# Side-chain replacements in an antibody Fv against a Chelatococcus DUF6894 domain-containing protein

Target sequence: MRYYFHLSTGREIVLDDCGLERSDLDEVRIEVMQAIEELRDENPFANWDGWRFDVTDATGSRLFSVFLTTPLH

Starting Fv, with heavy and light chains each numbered sequentially: VH: QVQLVQSGAEVKKPGASVKVSCKASGYLFAFFQRNWVRQATGQGLEWMGGMQPIPFDTGYAQKFQGRVTMTTNTAISTAYMELSSLRSEDTAVYYCVRRRLKKNEGDYVRFLDPWGQGTLVTVSS VL: QSVLTQPPSASGTPGQRVTISCSGSSSNDDTVSVSWYQQLPGTAPKLLIYSANKRPSGVPDRFSGSKSGTSASLAIGGLQSEDEADYYCAASDQDSIFSAVFGGGTRLTVL

Structure prediction before any mutation:
Amino acid sequence: MRYYFHLSTGREIVLDDCGLERSDLDEVRIEVMQAIEELRDENPFANWDGWRFDVTDATGSRLFSVFLTTPLH
Amino acid sequence: QVQLVQSGAEVKKPGASVKVSCKASGYLFAFFQRNWVRQATGQGLEWMGGMQPIPFDTGYAQKFQGRVTMTTNTAISTAYMELSSLRSEDTAVYYCVRRRLKKNEGDYVRFLDPWGQGTLVTVSS
Amino acid sequence: QSVLTQPPSASGTPGQRVTISCSGSSSNDDTVSVSWYQQLPGTAPKLLIYSANKRPSGVPDRFSGSKSGTSASLAIGGLQSEDEADYYCAASDQDSIFSAVFGGGTRLTVL
């Protein structure tokens, strides 16, 4: 199944036009959490308040959302 | 699992510009830093600069200041490197690479992985 | 401006252990985050070692790295013919997210 990973705030959105093929949603959740960890590590001075991933299917239906400020454990 | 796929080889005349593209195979990696490294035939690796997409910022090697521009279109997971005022000594393979940064007990660990396949740019009269 | 010095060549026979050095400049403390890259003929470089001594998944354990002072070393145990390649060290300034410098490279010949 192809999943789309949109990055957004209340003021702007970066749409994912590519998506990723993955076998199940649990795999996708793990990848989103790993990406958030890496984004925060690679941008240690960035303010991520209000930023989130919105994960959708190919129809655009939202499957889940995760804020970039989510505690990492 | 991330692949960086670069645009094809180019032949340019001195004084022209070249713009090389680099598409990441996974959208999640579109938000991470790209570096550009070049290698002339039979020579070593030369770091040209880096770009982070969000928040957007760049840093260029002094040698390329004023000639290089690195940009991104995150919606299509594609980074670009443009080099202007080309000379014959700019003939090289140009690599796109992801630069990773990890925290390690108060220090930052930086490394380059994965690498694109490279783009040959030939500058000749 | 950091400079990383590598020997231009190295050689060994199959089964031997070979080391390749990477020495920092006289300013001597900003190479903490050394990484090593293997470049097989006609291919892109590939990450071999990061953080001086850490191996990414898929790299055989016969490749190892170490660091002492301003110097780093790559060791290749159980040398194989497919290890014939160019090897580069690289480092970054601790305080910069964009800087990098490469060593001049070492051509390893397997005899």

All structures and binding outcomes were computed rather than measured.

## Step 1: heavy P55F and R98L

Predicted affinity after heavy P55F and R98L fell below that of the reference, the best design so far. In CDR-H2, P55 had grazed target N43 and A46, while R98 in CDR-H3 had formed a salt bridge with target E38. Leucine could not supply that charge, but without a reliable pose the cause remained open.

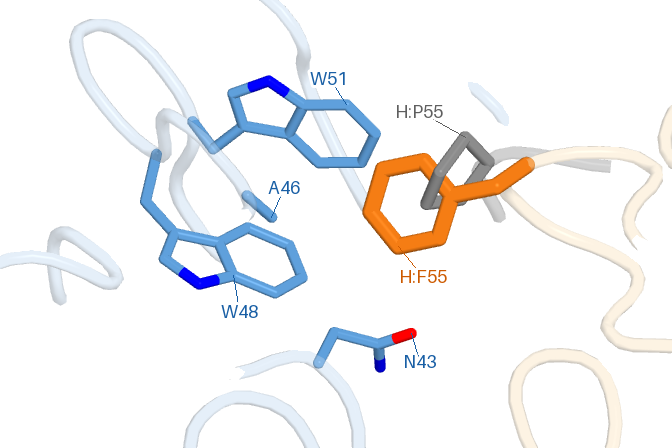
Heavy P55F near target N43, A46 and W48, with the old side chain gray, the new one orange and target residues blue. Throughout, dashed lines are the polar contacts of just the one model drawn; the discussion ignores those that don't recur across predictions.

## Step 2: heavy Y27W and Y108H

With heavy Y27W and Y108H installed, the Fv was predicted to be an inferior binder. Y27 in CDR-H1 had rested against target F5, and Y108 in CDR-H3 had brushed target D41. The variant could not be placed reliably, and neither replacement was isolated.

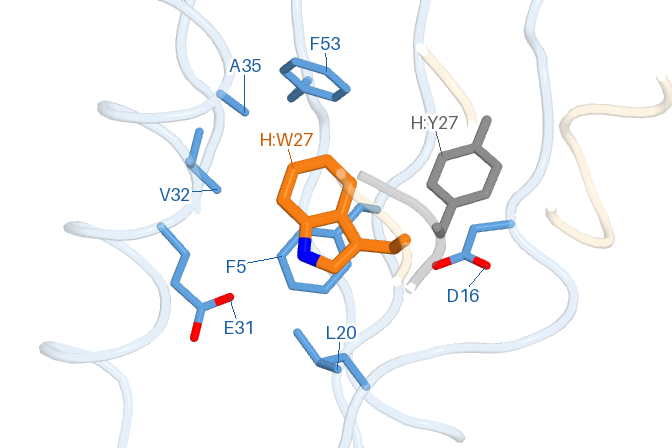
Heavy Y27W near target F5, L20 and F53.

## Step 3: heavy Y27R and F29Y

With heavy Y27R and F29Y in place, modelled binding roughly matched the reference, which was retained. R27 kept the contact with target F5 and added a salt bridge to target D16. Neither residue at heavy 29 touched the target consistently.

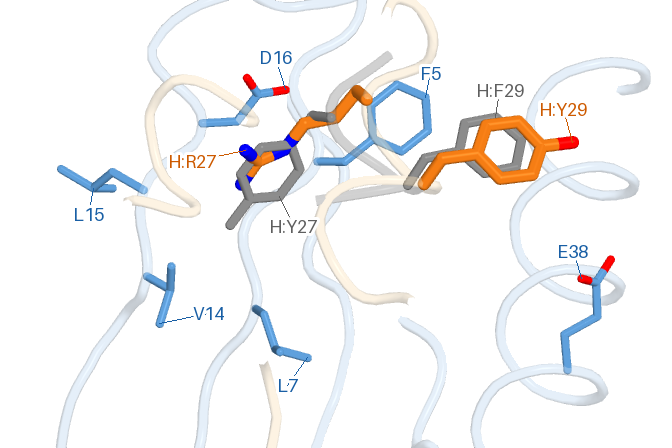
Heavy Y27R and F29Y near target F5, D16 and E38.

## Step 4: heavy Y27R

Between heavy Y27R alone and the reference, the predicted advantage went to the reference. No dependable pose replaced the aromatic contact between Y27 and target F5. Comparison with step 3 suggested that F29Y had compensated for the arginine, perhaps by influencing loop shape.

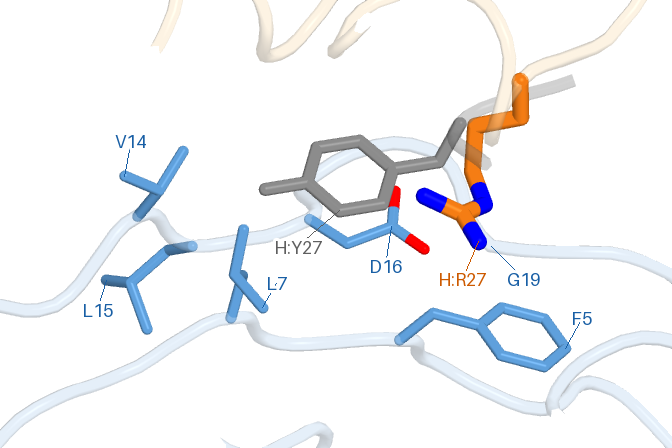
Heavy Y27R near target F5 and D16.

## Step 5: heavy L28W

Heavy L28W seemed neutral for predicted binding and was not kept. L28 in CDR-H1 had lain against target F5, L20, A35 and F53. Tryptophan retained A35 and F53 but exchanged the others for L39, while heavy F31 gained target W48 and W51. These hydrophobic gains and losses may have cancelled.

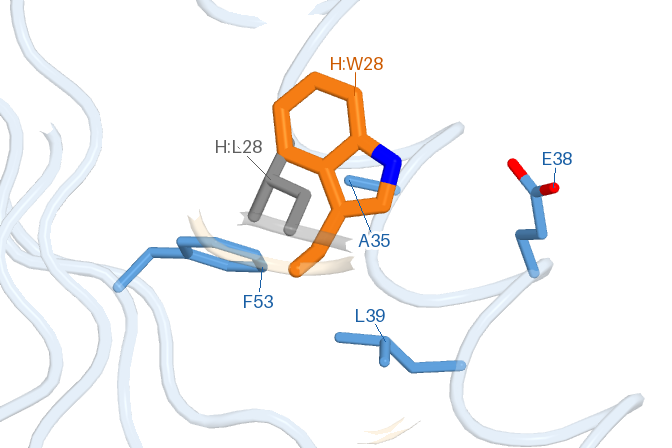
Heavy L28W near target A35, L39 and F53, with the old binder overlaid on the new pose.

## Step 6: heavy P55Q and R100I

Computed affinity after heavy P55Q and R100I stood far below that of the reference. P55 had only skirted target N43 and A46, and R100 in CDR-H3 only target E38 and E42. Such light contacts did not explain the decline, and the variant yielded no trustworthy pose.

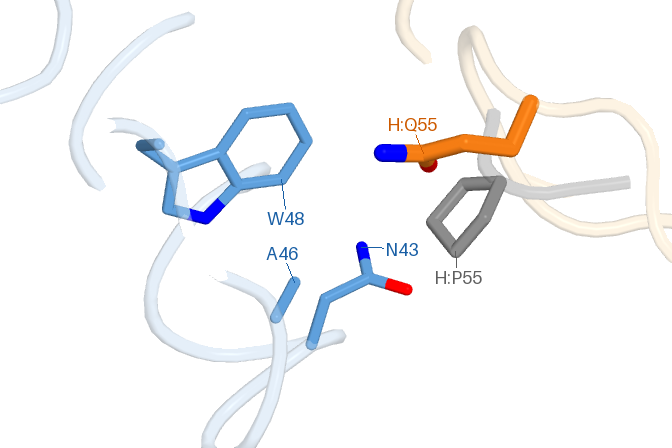
Heavy P55Q near target N43, A46 and W48.

## Step 7: heavy R100V

With heavy R100V alone, the Fv was predicted to be a far poorer binder, again without a reliable pose. Although R100 made little direct contact with target E38 and E42, its positive charge probably complemented this acidic helix as a short hydrophobic side chain could not.

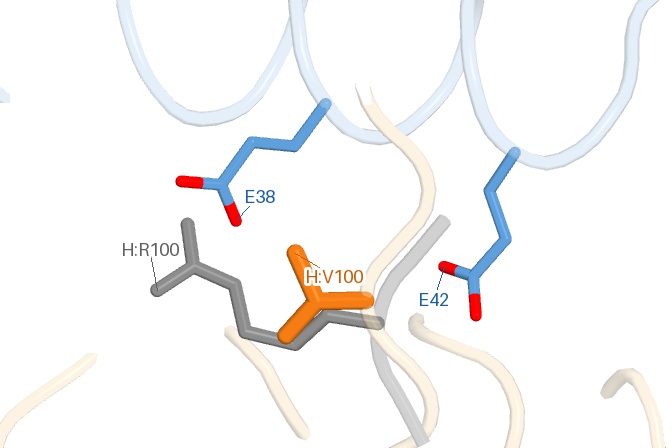
Heavy R100V near target E38 and E42.

## Step 8: heavy L28R and light I97Q

Carrying heavy L28R and light I97Q, the Fv outperformed the reference in predicted binding and succeeded it. In a shifted pose, R28 traded leucine's hydrophobic contacts for a salt bridge with target E38, which heavy R98 relinquished. Light Q97 in CDR-L3 lay against target F45, whereas isoleucine had found no steady partner.

Heavy F31 left target L7, gained E38 and L39, and hydrogen-bonded through its backbone to target N43. The benefit could not be assigned to either replacement alone.

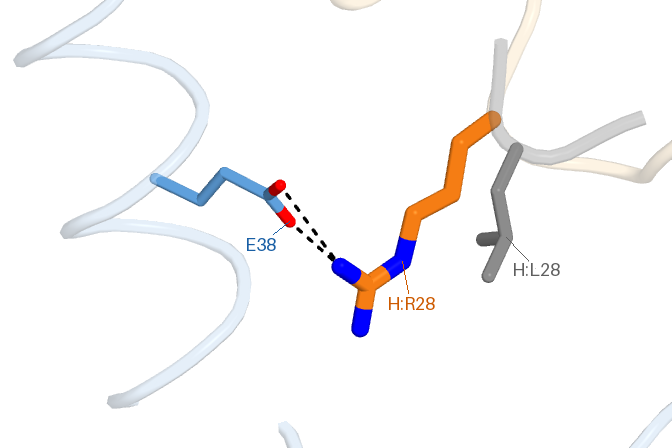
Heavy L28R near target E38, with the old binder overlaid on the new pose.

## Step 9: heavy I54V

Between heavy I54V and the reference, the computed advantage went to the variant, which became the reference. I54 in CDR-H2 had contacted target L7, V14, W48 and W51, and valine kept all but V14. The smaller branched side chain may have fitted this hydrophobic patch more comfortably, though the contacts alone did not explain the gain.

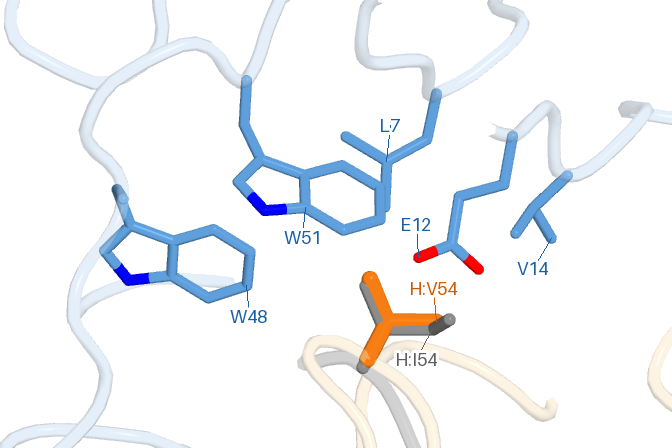
Heavy I54V near target L7, V14, W48 and W51.

## Step 10: heavy R28Y

Heavy R28Y appeared to hurt predicted binding greatly. In the current reference, R28 was modelled forming a salt bridge with target D16 and a hydrogen bond to the backbone of target F5. Tyrosine lay against target A35 instead, the pose moved, and heavy F31 lost its bond to target N43. This pose apparently relied on arginine's charge and reach.

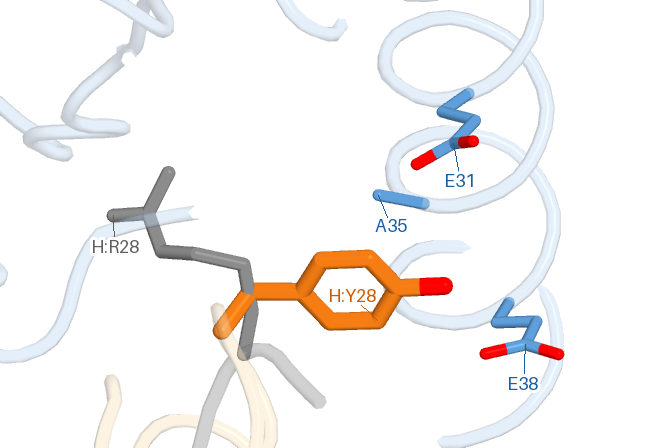
Heavy R28Y near target E31, A35 and E38, with the old binder overlaid on the new pose.

## Step 11: light Q94M and D95N

Predicted affinity after light Q94M and D95N stood about level with the reference, so neither was kept. Both CDR-L3 positions merely grazed target F45 before and after, consistent with a peripheral role.

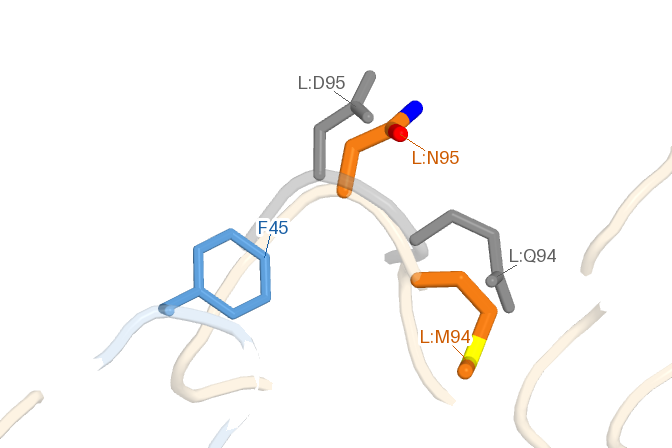
Light Q94M and D95N near target F45.

## Step 12: heavy F32K and Q52L

With heavy F32K and Q52L installed, the Fv was expected to be a much weaker binder. K32 in CDR-H1 kept phenylalanine's contact with target E42 and added a salt bridge to E38. L52 in CDR-H2 touched target N43, as glutamine had. However, the pose shifted and heavy R28 lost target F5 and D16, possibly outweighing the new ion pair.

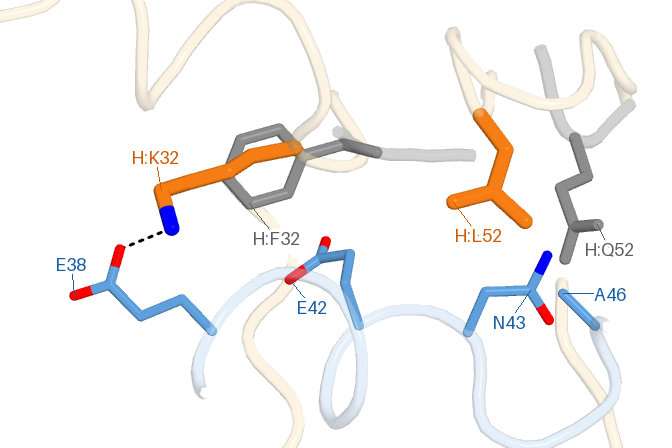
Heavy F32K and Q52L near target E38, E42 and N43.

## Step 13: heavy R28P and R100K

With heavy R28P and R100K in place, modelled binding fell far short of the reference. P28 touched target F5 but could neither donate a hydrogen bond nor pair with target D16. K100 stayed positive yet lost the salt bridge that R100 had by then formed with target E42. The pose moved, and either loss could have contributed.

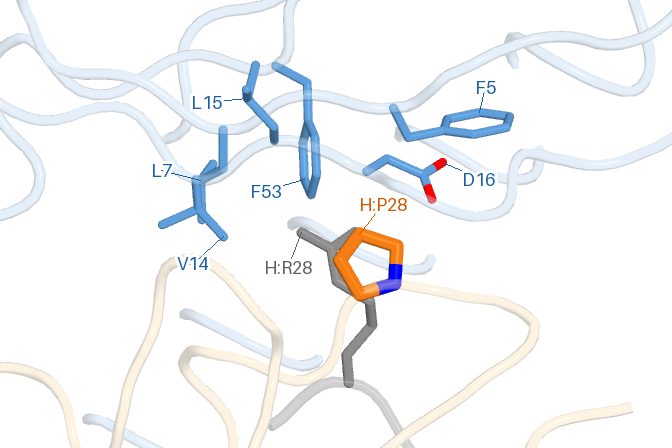
Heavy R28P near target F5, D16 and F53.

## Step 14: light Q97Y

Between light Q97Y and the reference, the prediction strongly favored the reference. Tyrosine, like glutamine, lay against target F45, but the pose shifted and heavy R28 moved from target F5 and D16 to E38. The bulkier ring may have displaced the Fv, although the contacts gave no clear cause.

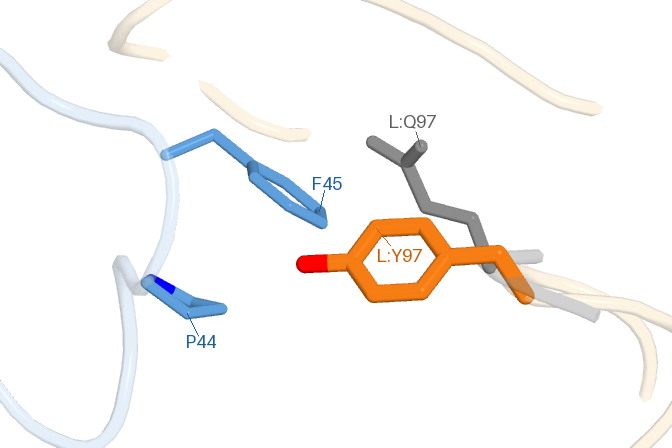
Light Q97Y near target P44 and F45, with the old binder overlaid on the new pose.

## Step 15: heavy F31I

Heavy F31I seemed very damaging to computed binding. F31 in CDR-H1 had spanned target A35, E38, L39 and F53 while its backbone bonded to N43. Isoleucine kept only L39 and F53 in an altered pose, suggesting that the site needed the broad ring as well as hydrophobicity.

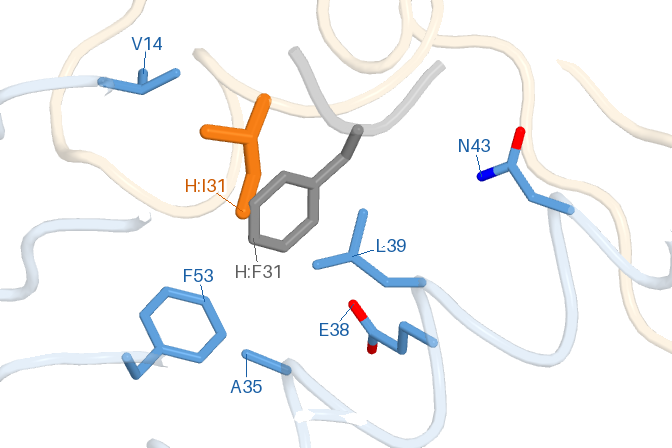
Heavy F31I near target A35, L39, N43 and F53.

## Step 16: heavy F32K

Predicted affinity after heavy F32K alone stood far below that of the reference. Where phenylalanine had lain against target E42, lysine formed salt bridges with E38 and E42, yet the pose moved and heavy R28 again lost target F5 and D16. The ring apparently supported the fit in a way that added charge could not.

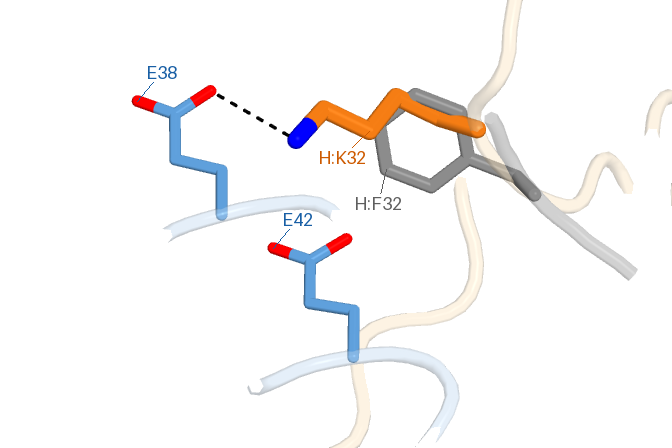
Heavy F32K near target E38 and E42.

## Step 17: heavy L101F and light S96K

With heavy L101F and light S96K installed, the Fv was predicted to be a superior binder, and both were kept. F101 in CDR-H3 preserved leucine's contacts with target E42 and P44, including the backbone hydrogen bond to E42. Light K96, like serine, only brushed target F45. Heavy Y108 gained target D41, and heavy R28 switched from target F5 and D16 to E38.

A larger packing surface or extra positive charge near an acidic target might have helped, but neither replacement was tested alone.

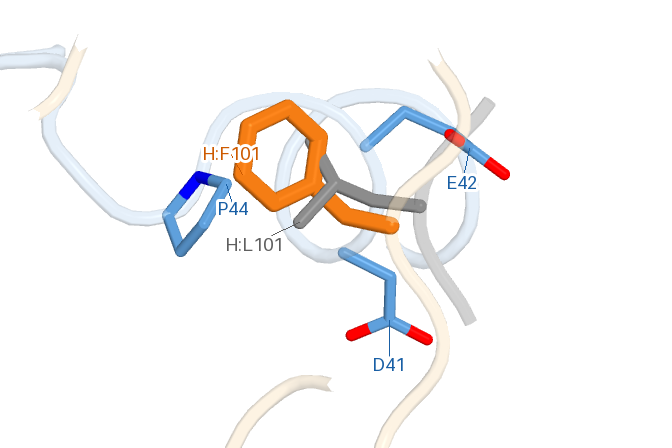
Heavy L101F near target D41, E42 and P44.

## The final design

The best design combined heavy L28R, I54V and L101F with light S96K and I97Q. It had a confidently modelled interface and was predicted to bind far better than the starting Fv.

Final sequence: VH: QVQLVQSGAEVKKPGASVKVSCKASGYRFAFFQRNWVRQATGQGLEWMGGMQPVPFDTGYAQKFQGRVTMTTNTAISTAYMELSSLRSEDTAVYYCVRRRFKKNEGDYVRFLDPWGQGTLVTVSS VL: QSVLTQPPSASGTPGQRVTISCSGSSSNDDTVSVSWYQQLPGTAPKLLIYSANKRPSGVPDRFSGSKSGTSASLAIGGLQSEDEADYYCAASDQDKQFSAVFGGGTRLTVL

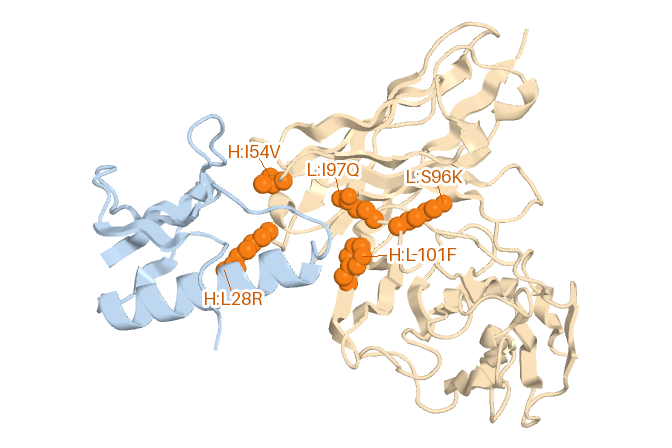
The final complex, with the target pale blue, the binder pale orange and side chains differing from the start as orange spheres.

## What the predictions favored

The target's acidic surface favored arginine at heavy 100, facing E42, and at heavy 28, facing E38 or D16. Phenylalanine suited heavy 31, against target A35, L39 and F53, and heavy 32, against target E42. Compact valine at heavy 54 met target L7, W48 and W51, with heavy P55 alongside. Heavy F101 and Y108 covered target P44, and light Q97 met target F45, although their individual benefits were not isolated.

The predictions argued against valine at heavy 100, isoleucine at heavy 31, lysine at heavy 32, and tyrosine at heavy 28 or light 97. Extra salt bridges or aromatic rings were no guarantee of stronger predicted binding, particularly when they disturbed the surrounding fit.